Q: The target is a FlgN family protein from Bacillales, possibly just one domain of it, and the binder is an 82-residue minibinder.

Target: MSAEALFENMAKLIRLHKSLSELSARKTGIIKAGDTEALSQILKEEQTHVAAIRRIENDRQKTAAALVPGKANPTISDCLEVLSLPDQEKLAVLTEELADAILHIKEANDLNQQLLDQSLQYINVSMNLMRPQPENINYGPAAGQQNKQLPSQGLFNSKA

Starting design: MKINFADVPFSEADELLTPEEREEYEAAREKIYKRIDRVKERFAEEFGNSENPQNQWLARIFLRFFMPPDDLEAYLERRKKQ

Predicted structure:
Amino acid sequence: MSAEALFENMAKLIRLHKSLSELSARKTGIIKAGDTEALSQILKEEQTHVAAIRRIENDRQKTAAALVPGKANPTISDCLEVLSLPDQEKLAVLTEELADAILHIKEANDLNQQLLDQSLQYINVSMNLMRPQPENINYGPAAGQQNKQLPSQGLFNSKA
Amino acid sequence: MKINFADVPFSEADELLTPEEREEYEAAREKIYKRIDRVKERFAEEFGNSENPQNQWLARIFLRFFMPPDDLEAYLERRKKQ
């Protein structure tokens, strides 16, 4: 039974979540700057972290199952029951550290979501103001810039 | 031969420890379980109201260690109805 294998997986999860937290914090500045190329790049890096977290979480589940005989899906309480007191303490510390790392990501994600929502609202208002009201063709793309209304091209709703 | 009671798993404490040693062991264990409960309480409070899908995914991965899969799915289903 290897408590160390479980602890190694917990430590890897902590490091991955701290790295993801740093990415999420960098994302704040990218969103504020409107840098869509940098945003696309950081989203790819986030997906790499998500994939790694899934793999290590699967490994954590396997090491926990190997630690606790007779249970396919042991909880942390199940693990504590078979550990010595020093190892129980270590698992509690690692769990607290992982929780702290995840809560930092949550704070950054919530801020970034608010900023993205505000940016999309601003873009939509600007698009509406710049869209010419077609006289008539009715939505007149022909004149384009008669009064600087938003383009009337609701028909290109991102089909590409 | 003297056994260090801290090295005894809780599942074996009744068989290997004196009543006095078991009492010390259980006091130490209670402190550890209180730490784990505080983590779980903070998570439930902080993530219970989140609608952000990234946060929901993070919470699900973490909470998988605290609860059986069926309880986790029931928790997630309750959040959809709120």

How does the design sit?

A: Its second and third helices lie against the target's helices. Binder I36, F43, F62, F65 and F66 cover a largely nonpolar surface that includes target I76, T95, A99 and I102. The binder's N-terminal stretch runs beside target E81 to L85, while binder N55 hydrogen-bonds to target N109 and D110. All structures and outcomes here are computed predictions, not measurements.

Q: The first trial replaces binder L with V at position 58 and F with K at position 66. Does the modelled complex tighten or loosen?

A: It loosens greatly, so the starting design remains the working design. V58 touches target I102 instead of I105. K66 still lies against target I76 and T95, but puts a charge where an aromatic ring sat. That is plausibly costly, though neither replacement is tested alone.

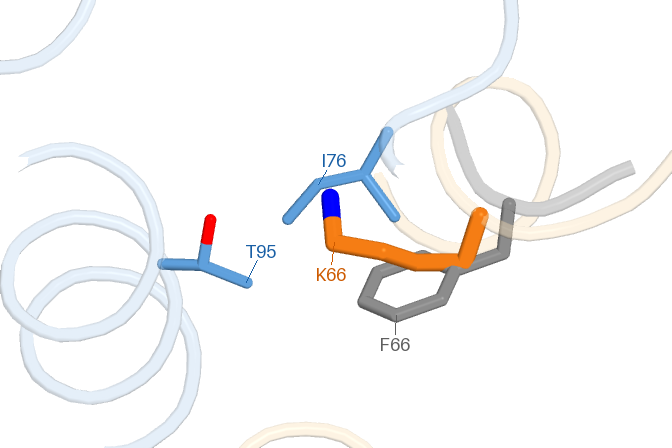
F to K at position 66 beside target I76 and T95, with the old side chain gray, the new one orange and target residues blue. Dashes in these pictures mark polar contacts in a single prediction; the text goes by what most predictions agree on, which may be fewer bonds.

Q: Do A to R at position 6 and F to M at position 43 improve predicted binding?

A: Yes, and both enter the working design. R6, in a loop, keeps alanine's backbone hydrogen bond and packing with target L85 and adds a salt bridge to target E89. M43, in the second helix, holds target A99 and I102 but lets go of L103. Either could be responsible.

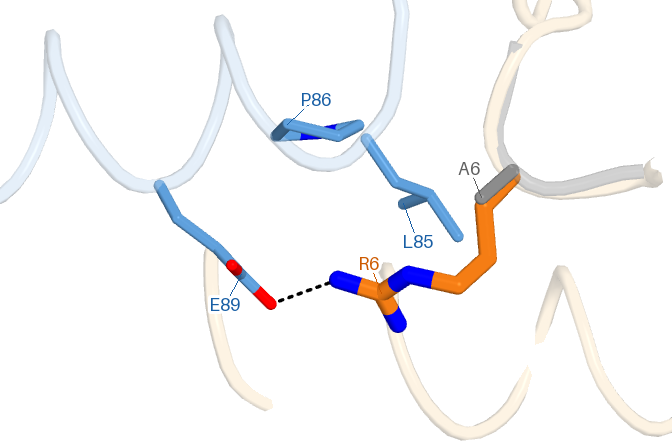
A to R at position 6, with target L85, P86 and E89.

Q: With R to I at position 6 and Q to H at position 54, is predicted binding weaker or stronger?

A: Probably neither, so the working design stands. I6 trades the salt bridge for contact with target P86, and H54 preserves glutamine's hydrogen bond to target N109. The bridge may be dispensable.

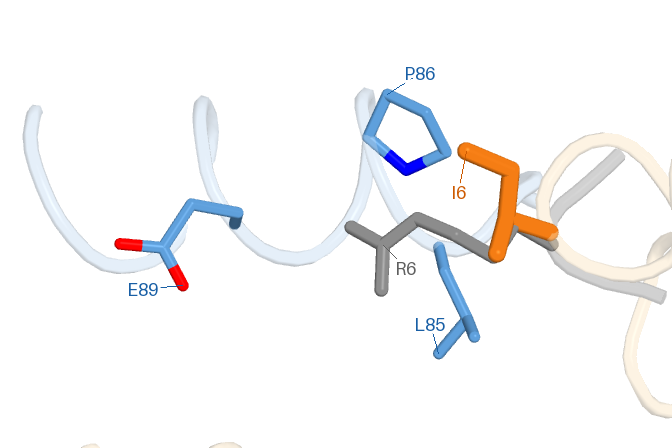
R to I at position 6, with target L85, P86 and E89.

Q: Take L to M at position 58 and F to S at position 66. Does the model describe a stronger binder or a weaker one?

A: A weaker one, and it is dropped. M58 keeps target I105 and adds I102, but little S66 only grazes target T75 and I76 and loses T95. Both trials that remove this ring fare badly, suggesting that nonpolar bulk matters here, although both also change position 58.

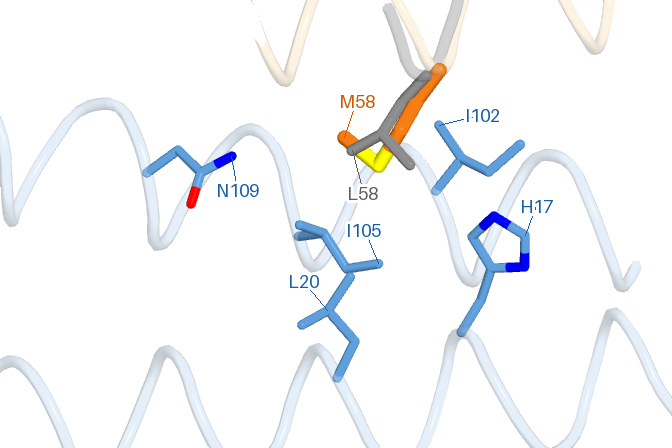
L to M at position 58, with target residues including I102 and I105.

Q: Do P to F at position 9 and F to Y at position 65 tighten or loosen the modelled complex?

A: Neither, and they are not kept. F9 moves from target V82 to L83 and S84, while binder R6 and S11 lose backbone hydrogen bonds. Y65 retains the backbone bond to target I76 and, with its added hydroxyl, hydrogen-bonds to target E57 and R60, but leaves L6, T75 and C79. Gains and losses may cancel.

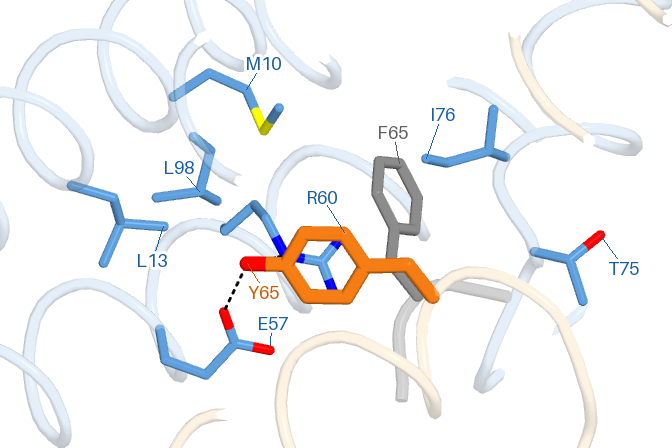
F to Y at position 65, with target residues including E57, R60 and I76.

Q: Are R to K at position 6 and I to A at position 36 a predicted improvement?

A: No, neither better nor worse, so nothing changes. K6 keeps its hold on target L85 without the salt bridge. A36 only brushes target I76, where isoleucine also reached A92 and T95. The contacts don't explain why that loss is tolerated.

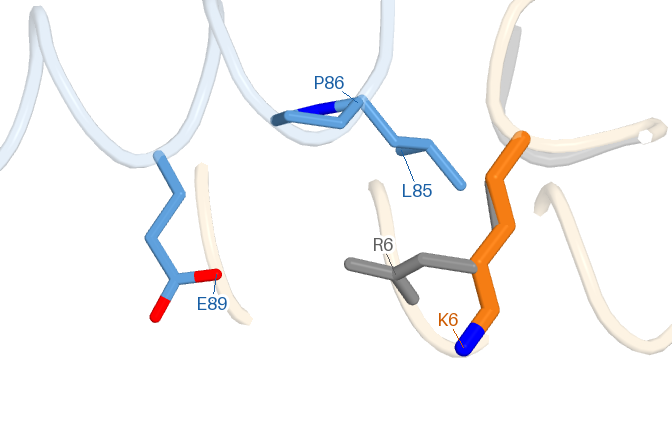
R to K at position 6, with target L85, P86 and E89.

Q: Would R to H at position 29 and K to A at binder position 81 be expected to bind weaker or stronger?

A: Stronger, most likely, and both join the working design. R29, in the second helix, was only skimming target E81, L85 and Q88. The compact H29 ring rests against target L80 and hydrogen-bonds to Q88, while binder F10 and Y25 gain hydrogen bonds to the target's L83 backbone. Position 81 makes no steady contact either way, so histidine is the likelier cause, though it is not isolated.

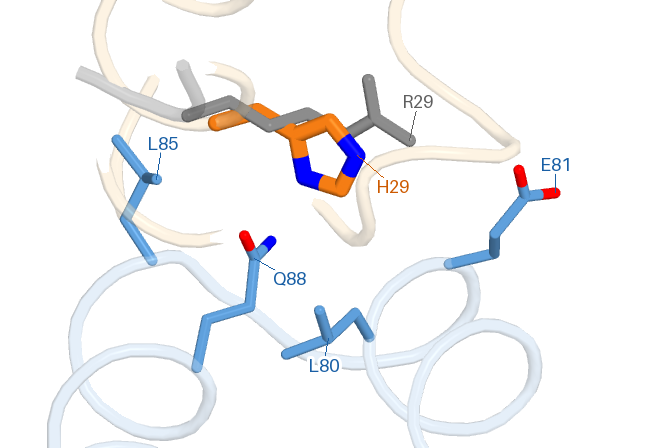
R to H at position 29, with target L80, E81, L85 and Q88.

Q: Do N to S at position 55 and W to E at position 57 make a stronger or a weaker binder in the model?

A: An equivalent one, which is set aside. S55 keeps the hydrogen bond to target N109 but loses K106 and D110. E57 on the binder swaps tryptophan's packing against target V50 and I53 for a salt bridge to target R54, which may compensate.

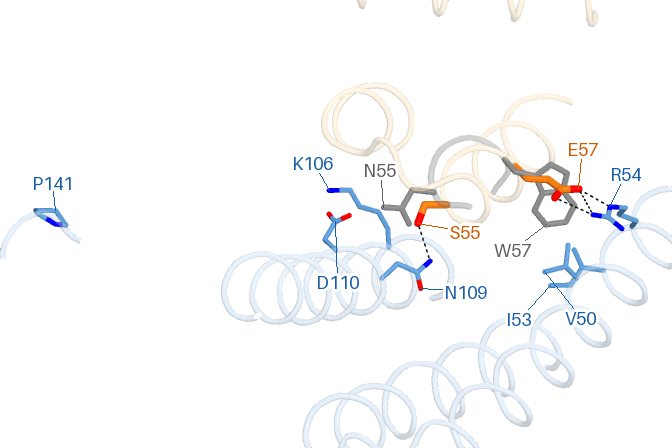
N to S at position 55 and W to E at position 57, with target residues including V50, I53, R54 and N109.

Q: With F to Y at position 5 and F to A at position 10, does the computed complex tighten or loosen?

A: It is essentially unchanged, and so is the working design. Y5 only grazes target L85, where F5 had no steady contact. A10, in the first helix, keeps the backbone hydrogen bonds to target E81 and L83, which need no ring.

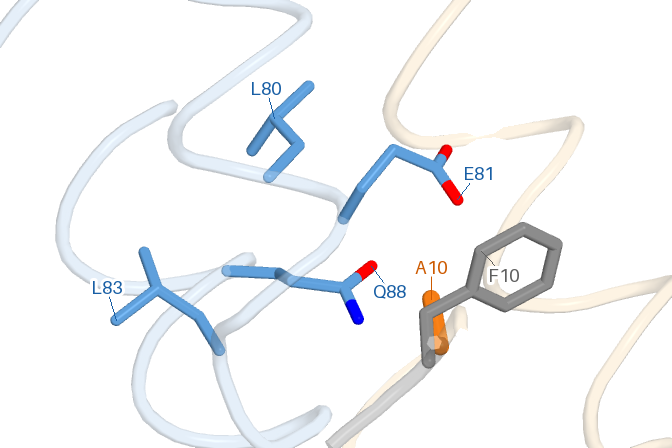
F to A at position 10, with target L80, E81, L83 and Q88.

Q: Does the model count Y to R at position 33 and Q to M at position 54 as an improvement?

A: No, it rates them about level, and neither is kept. Tyrosine and arginine alike make only glancing contact with target S77 and L80. M54 gives up the hydrogen bond to target N109 and leans against target E46.

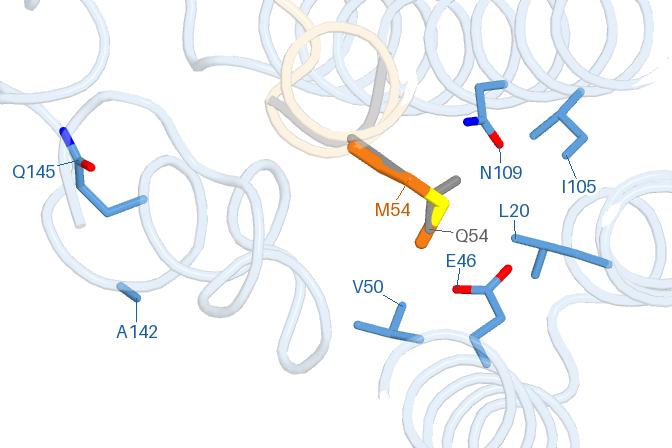
Q to M at position 54, with target residues including E46 and N109.

Q: Would K to P at position 2, with Q to M at position 54, be predicted to bind weaker or stronger?

A: Roughly equally, so the working design holds. Position 2 has no steady target contact before or after. M54 now only brushes its neighbours, including target N109, again suggesting that glutamine's hydrogen bond is optional.

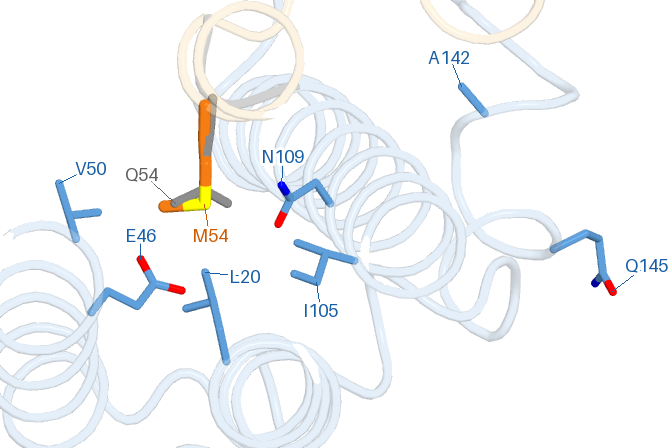
Q to M at position 54, with target L20, E46, V50, I105 and N109 among those drawn.

Q: Pair F to A at position 10 with N to S at position 55. Is that a stronger or a weaker modelled binder?

A: Neither, and the pair is left behind. A10 again preserves the backbone bonds. S55 keeps target N109 and this time K106, but loses D110, so that last hydrogen bond seems to add little.

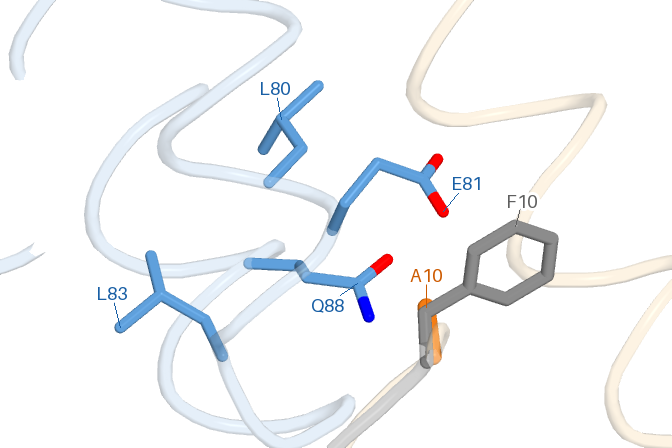
F to A at position 10, with target L80, E81, L83 and Q88.

Q: Do I to V at position 36 and I to G at position 61 tighten or loosen the predicted complex?

A: Neither, so both are discarded. V36 keeps target I76 and A92 but loses L80, which binder I32 now touches, perhaps filling in. G61, in the third helix, barely reaches target E57, where isoleucine had packed.

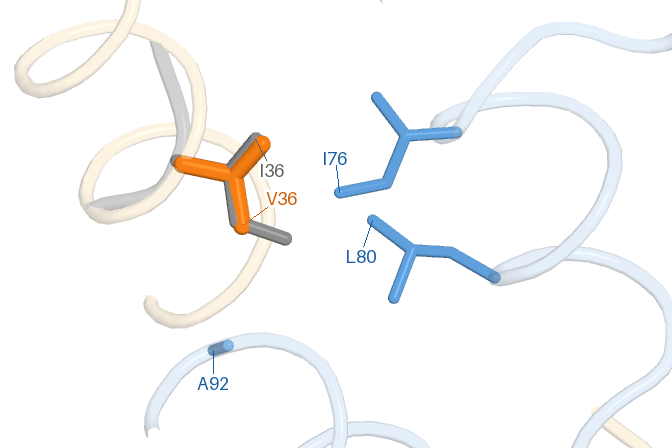
I to V at position 36, with target I76, L80 and A92.

Q: Is computed binding improved by A to L at position 59 and I to G at position 61?

A: No, it is about the same, and the working design stays. Position 59 has no steady target contact as either residue. G61 again gives up packing against target E57, while binder R64 gains a salt bridge to it and binder Q54 loses its hydrogen bond.

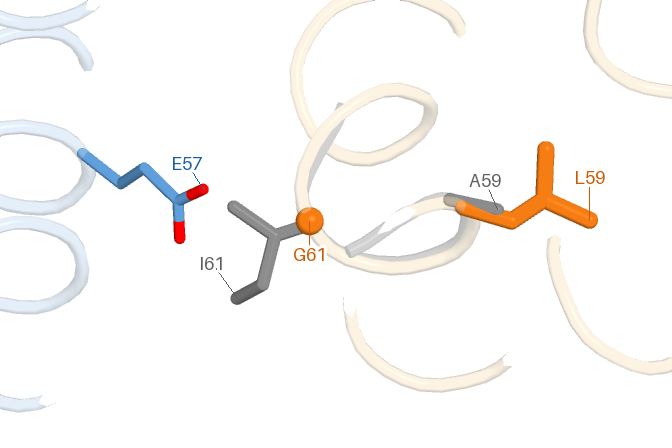
I to G at position 61 and A to L at position 59, with target E57.

Q: Would I to V at position 61 and F to Y at position 65 be expected to bind weaker or stronger?

A: Probably neither, and they are not adopted. V61 still touches target E57. Y65 repeats its hydrogen bonds to target E57 and R60 while leaving L6, T75 and C79, apparently another even trade.

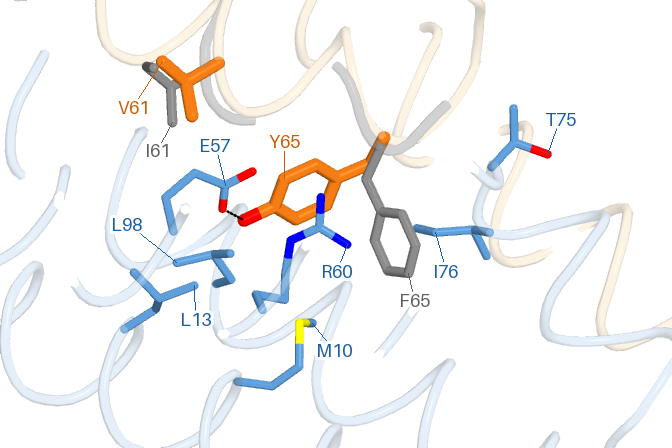
F to Y at position 65 and I to V at position 61, with target residues including E57, R60 and I76.

Q: Which design is best overall?

A: The one carrying R6, H29, M43 and A81. It is predicted to bind better than the start, with a confidently modelled interface.

Final design: MKINFRDVPFSEADELLTPEEREEYEAAHEKIYKRIDRVKERMAEEFGNSENPQNQWLARIFLRFFMPPDDLEAYLERRKAQ

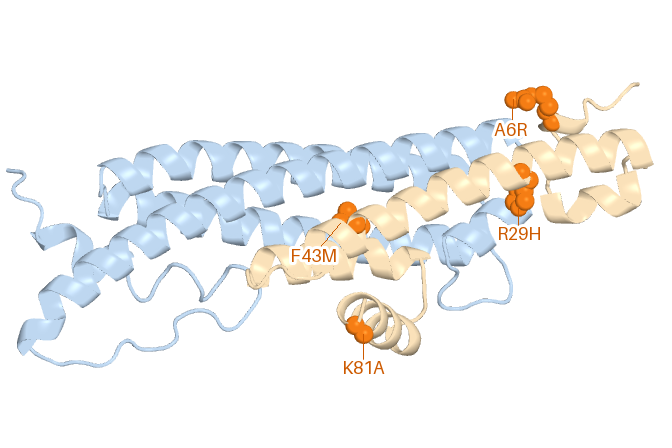
The whole final complex, with the target pale blue, the binder pale orange and side chains that differ from the start as orange spheres.

Q: What does this target want from a binder?

A: The predictions favor a nonpolar core, with binder M43, F47, L58, F62, F65 and F66 covering the target surface around I76, T95, I102 and I105. Position 65 accepts either F or Y, while F47 and F62 go untested. Beside that core, they favor H29 against target L80 and Q88, and backbone hydrogen bonds from binder positions 6, 10 and 11 to the target's E81 to L85 stretch. H29 and M43 each arrive with a partner replacement, so their individual worth is uncertain.

Binder positions 6, 10, 36, 54, 55 and 61 tolerate several side chains, and new polar contacts alone do not guarantee a predicted gain. The thing to avoid is a charged or small polar residue at position 66 together with a change to L58, the only combinations here that weaken modelled binding.